User: The target is a putative angiotensin-converting enzyme 2 from Pentapetalae: MGEPSSSSSSSSASYIHMVQHLIEKCLIFHMTKEECMEALSKHANIKPVITSTVWKELEKENKEFFEAYAKSKSKDERMSEEETNQMLQKIISDSSKGSTND
The starting minibinder is: SAIRRAVEEEIEEFVEQFRSFIAEVPDPEWIEEMALALARRLIRFMARLGLSYEEIAEYVLELLSKLQEALEEALSQ

Reply: Every structure and binding effect discussed here is computed, and none is measured.

User: Give me a call on L38M/R40F: keep, cut, or indifferent?

Reply: Cut; predicted binding worsens. In the parent (the best design so far), Leu38 rests against the target's Phe29, while Arg40 lies along its Thr84, Asn85 and Leu88 and hydrogen-bonds to Asn85. Phenylalanine cannot make that bond, but this design has no reliable pose, and either substitution could be responsible.

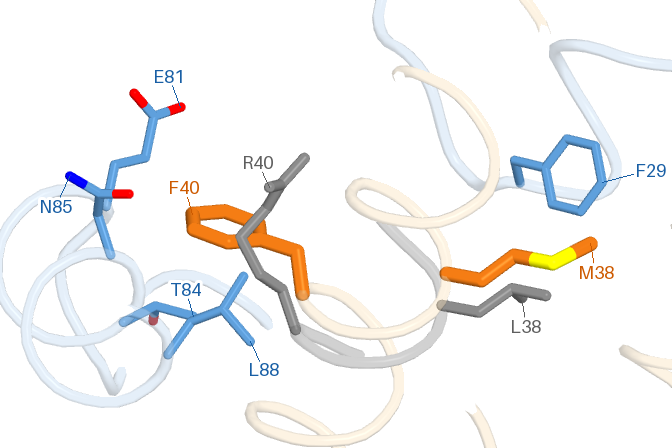
L38M/R40F near target Phe29, Thr84, Asn85 and Leu88, with old side chains gray, new ones orange and target residues blue. Dashes in these pictures mark polar contacts in a single prediction; a bond that most other predictions lack is treated as absent in the text.

User: True or false: Y53R/V60A would boost the binder's affinity for the target.

Reply: False; predicted affinity goes down. The parent's Tyr53 covers target Met87, Lys90 and Ile91 and hydrogen-bonds to Asp94, and its Val60 also meets Ile91. The new design cannot be placed with confidence. Trading a ring for a charge while shortening the valine may leave this largely nonpolar patch poorly covered.

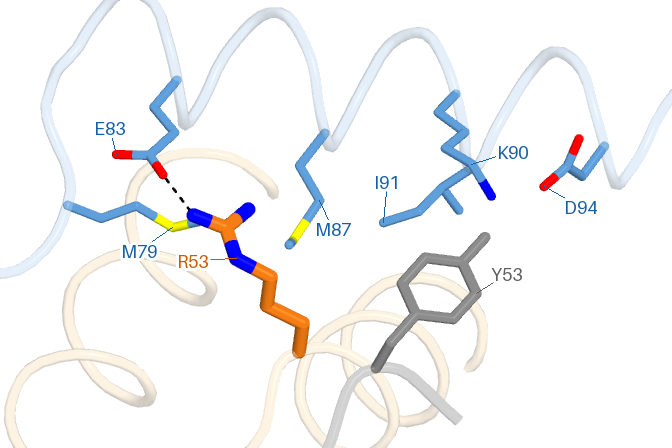
Y53R beside target Met87, Lys90, Ile91 and Asp94.

User: How would you characterise the impact of E29P/L38E on the bound state?

Reply: The bound state is predicted to be destabilised, and its geometry becomes uncertain. Proline cannot reproduce binder Glu29's salt bridge to target Lys42, and glutamate puts a charge where Leu38 met the target's Phe29 ring. Either could hurt.

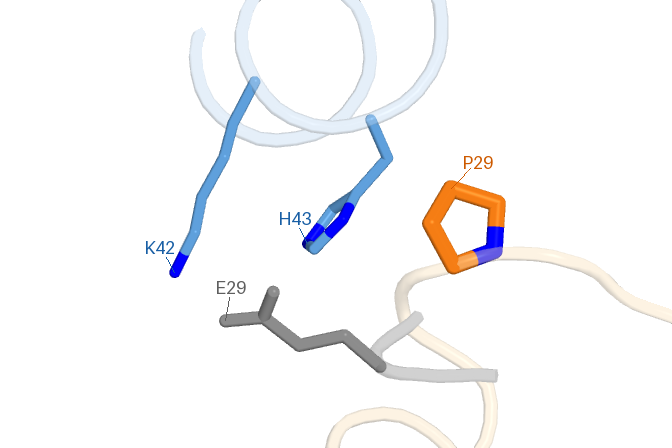
E29P laid onto the earlier design's pose, near target Lys42 and His43.

User: Is R48E/L61F likely to strengthen binding?

Reply: No, it probably weakens it. Binder Arg48 pairs with target Asp76, whereas Glu48, carrying the same charge as that aspartate, finds no stable partner. Phe61 retains Leu61's contact with target Ser95 but loses Ile91. The binder's Ser20 also loses its hydrogen bond to target Lys25, and its Trp30 leaves target Ala39, so the cost may be spread widely.

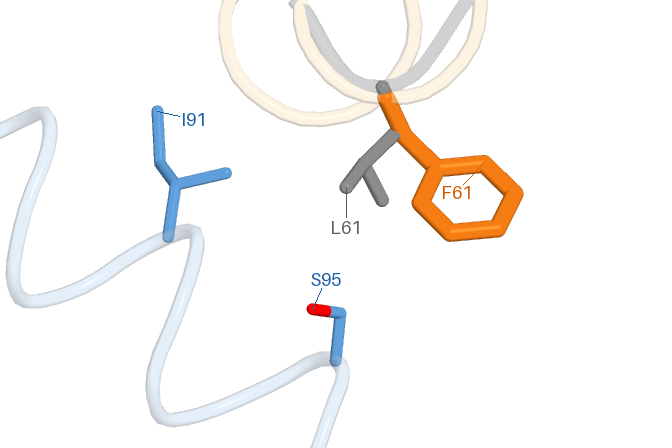
L61F beside target Ile91 and Ser95.

User: Does binding survive Y53I intact?

Reply: No, it is predicted to weaken, with no dependable pose. This substitution isolates binder Tyr53. Isoleucine is hydrophobic too, so that property alone seems insufficient: the site probably wants a broad ring across target Met87, Lys90 and Ile91, with a hydroxyl reaching Asp94.

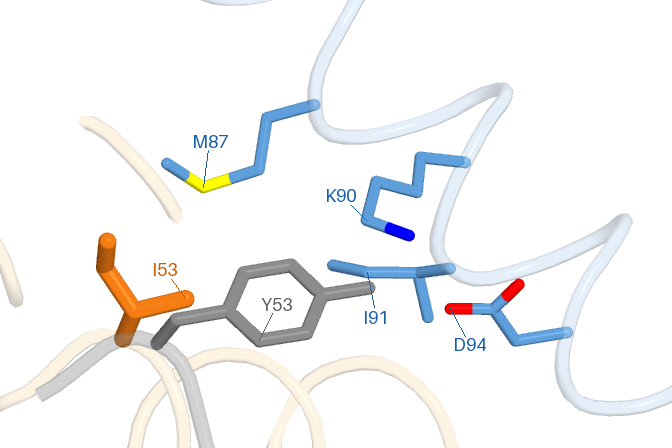
Y53I beside target Met87, Lys90, Ile91 and Asp94.

User: Is the interaction with the target likely to be reinforced by I43A?

Reply: No, it is likely undermined. Ile43, on the binder's second helix, nestles among target Met79, Thr84, Met87 and Leu88. The alanine design has no trustworthy pose, plausibly because a methyl group leaves that hydrophobic hollow unfilled.

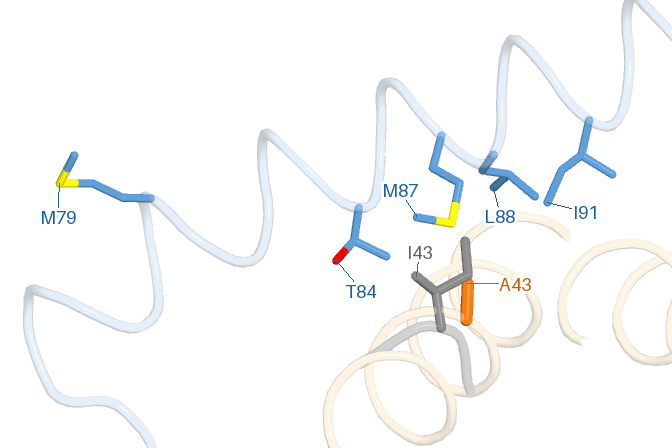
I43A among target Met79, Thr84, Met87 and Leu88.

User: Keep, cut, or indifferent on Q17I/A39F?

Reply: Cut; computed binding worsens. Binder Ile17 adds target Phe29 to the Ile28 contact that glutamine made, while Phe39 touches only target Leu88, as alanine did. Elsewhere, binder Arg40 gains a salt bridge to target Glu81, but binder Glu29 loses target Lys42 and His43, and Trp30 shifts from target Ala39 to Ala44. These mixed changes don't show which substitution costs more.

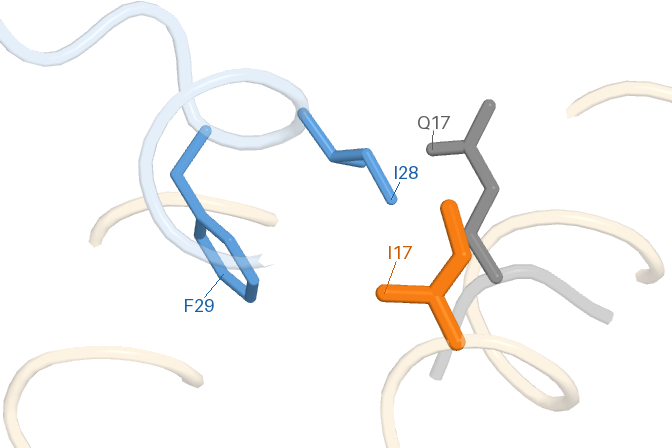
Q17I beside target Ile28 and Phe29.

User: True or false: W30L/R41T would raise affinity.

Reply: False; affinity is expected to fall, and the pose is unresolved. The parent's Trp30 spans target Leu22, Ala39, Leu40 and His43, while its Arg41 lies against His30 and hydrogen-bonds to the Ile28 backbone. Both replacements are smaller and probably fall short of those partners.

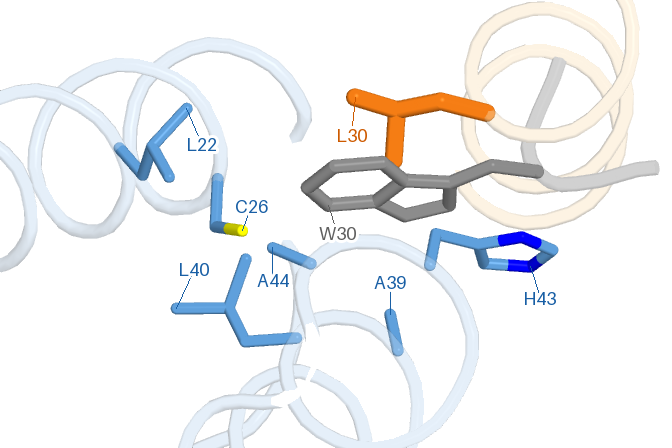
W30L among target Leu22, Ala39, Leu40 and His43.

User: What does F21K/R44K do to the bound state?

Reply: It destabilises it in the prediction, leaving no clear binding arrangement. Binder Phe21 sits against target Lys25 and Phe29, so lysine there removes a ring and brings like charges together. Lys44 at least keeps the charge with which Arg44 pairs with target Glu77. That makes F21K the likelier cause, though it isn't tested alone.

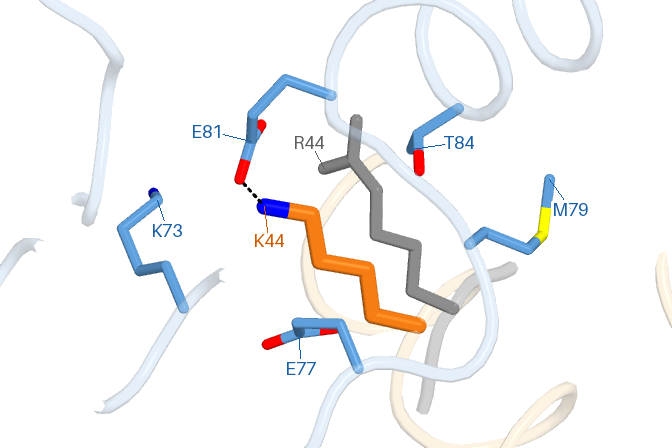
R44K near target Glu77, Glu81 and Thr84.

User: Is R44A likely to strengthen binding?

Reply: No, it is probably neutral. The salt bridge from binder Arg44 to target Glu77 disappears, and alanine only grazes Thr84. The bridge apparently contributes little, as is common for charge pairs exposed to water. The parent keeps Arg44.

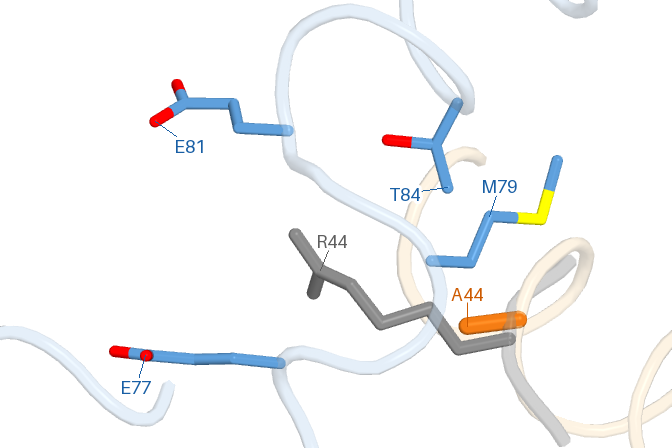
R44A near target Glu77, Glu81 and Thr84.

User: Does binding come through E29L/A57I intact?

Reply: No, predicted binding weakens sharply, and no pose is convincing. Leucine removes the charge of binder Glu29, which meets target Lys42 and His43. Ala57 already touches target Ile91, so a branched isoleucine may crowd the binder's third helix away. The two effects can't be separated.

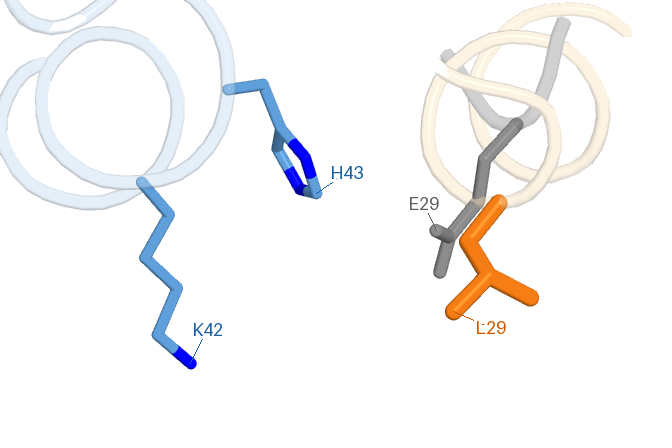
E29L beside target Lys42 and His43.

User: Is A37R likely to reinforce the interaction?

Reply: Yes, it is likely reinforced, and this design becomes the parent. Binder Ala37 makes no lasting target contact, but arginine lies against target Met31 and forms a salt bridge with Glu35. Its long hydrocarbon stem and charged tip seem to suit these neighbours, outweighing binder Arg40's lost contact with target Leu88.

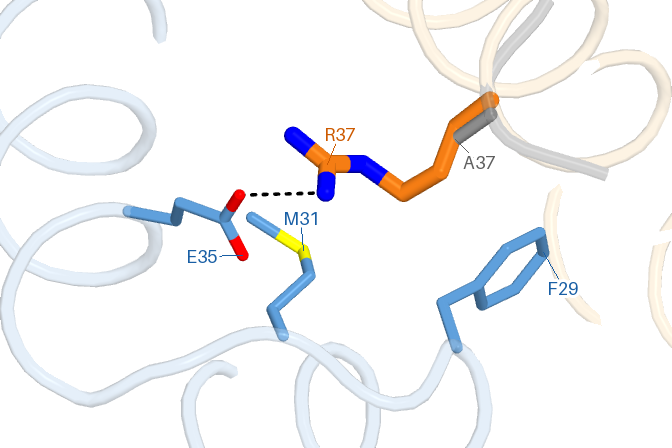
A37R near target Phe29, Met31 and Glu35.

User: What's your call on S20N/P26S?

Reply: Keep; predicted binding improves, and both substitutions carry forward. Binder Asn20 only brushes target Lys25, as serine does in the parent, and loop position 26 has no persistent target contact either way. Binder Glu24 newly leans on Lys25, perhaps through a local adjustment, but the substituted residues' own contacts don't explain the gain.

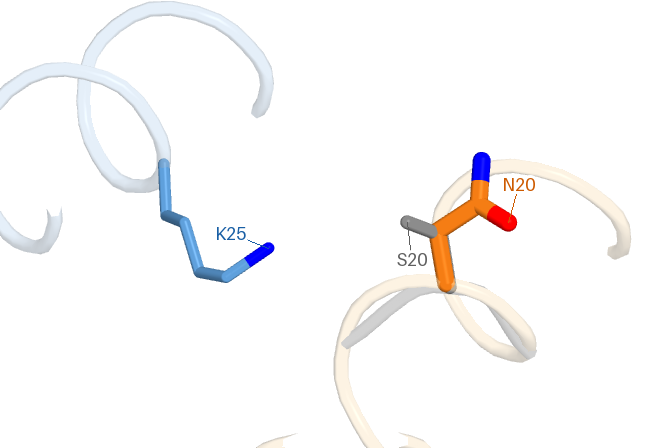
S20N beside target Lys25.

User: True or false: F21Y/E33Y would boost affinity.

Reply: False; computed affinity drops steeply, and the binder's placement is uncertain. Tyr21 adds a hydroxyl where Phe21 fits against target Lys25 and Phe29. Tyr33 puts a bulky ring where Glu33 hydrogen-bonds to target His43. Either site may lack the room.

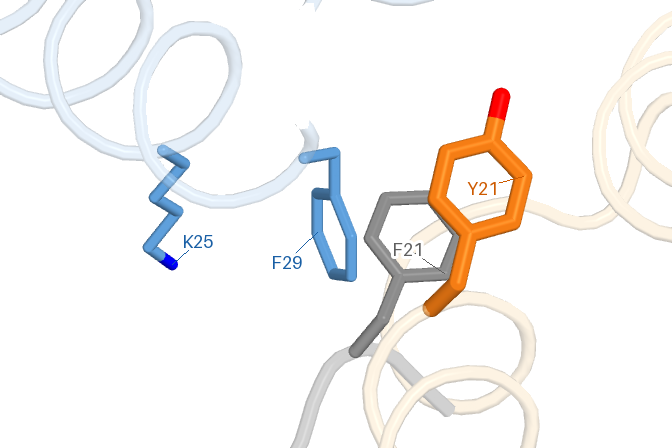
F21Y beside target Lys25 and Phe29.

User: How would you describe the effect of R41Q/R44H on the bound state?

Reply: It is predicted to be destabilised. In this parent, Arg41 touches target Phe29 and His30 and hydrogen-bonds to the Phe29 backbone; glutamine keeps only His30. Binder position 44 makes glancing contacts before and after, while binder Ile43 and Ala47 both lose target Met79. Since R44A is neutral, R41Q is the stronger suspect, though histidine could have its own cost.

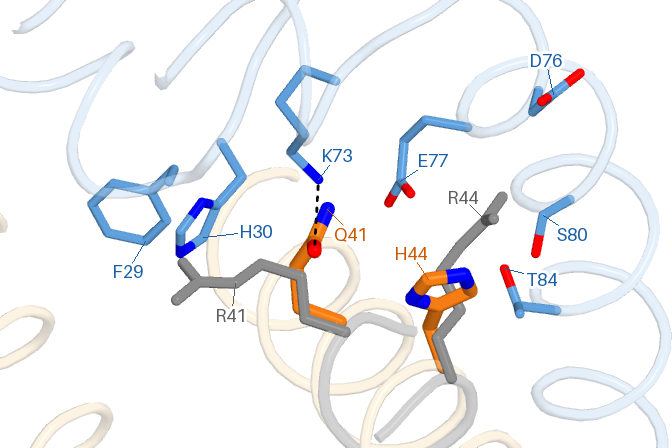
R41Q/R44H near target Phe29, His30, Glu77 and Thr84.

User: Is Q17I/A74V likely to strengthen binding?

Reply: Yes, that is likely, and both are kept. Binder Ile17 again reaches target Phe29 as well as Ile28, extending the hydrophobic contact, while position 74 has no steady contact as alanine or valine. Q17I is the plausible contributor, which would point to A39F in the earlier pairing, but neither pair isolates it.

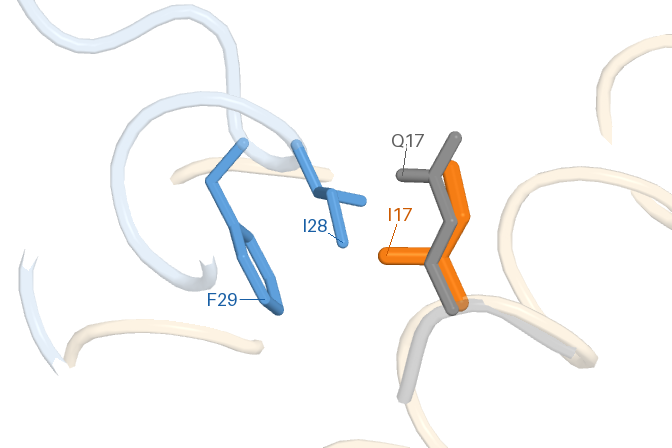
Q17I beside target Ile28 and Phe29.

User: Which design is best overall?

Reply: The one carrying Q17I/S20N/P26S/A37R/A74V, which has a confidently modelled interface and is predicted to bind far better than the start.
Its sequence is: SAIRRAVEEEIEEFVEIFRNFIAEVSDPEWIEEMALRLARRLIRFMARLGLSYEEIAEYVLELLSKLQEALEEVLSQ

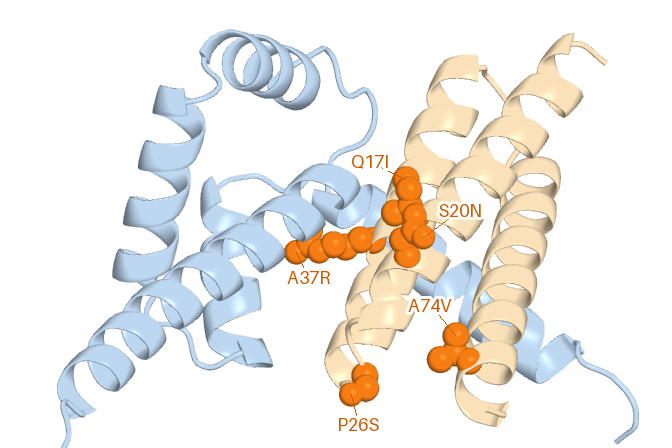
The whole final complex, with the target pale blue, the binder pale orange and side chains that differ from the start as orange spheres.

User: What does this target want from a binder?

Reply: The predictions favor hydrophobic cover of two patches. Around target Met79, Met87, Leu88 and Ile91, they favor a bulky aliphatic residue at binder position 43 and a tyrosine at 53 that also reaches target Asp94; single substitutions support both. Around target Leu22, Ile28 and Phe29, they favor the binder's Ile17, Phe21, Trp30 and Leu38, though that evidence comes from pairs.

Among polar contacts, the clearest gain is binder Arg37 reaching target Glu35. The binder's Glu29 and Glu33 near target His43, Arg40 near Asn85 and Arg41 near the Ile28 backbone also look worth keeping, whereas its Arg44 can give way to alanine.

The predictions argue against shrinking binder Ile43 or replacing Tyr53. More tentatively, they disfavor charges at binder positions 21 and 38, an acid facing target Asp76, and extra bulk at the binder's Ala39 and Ala57, which already touch the target.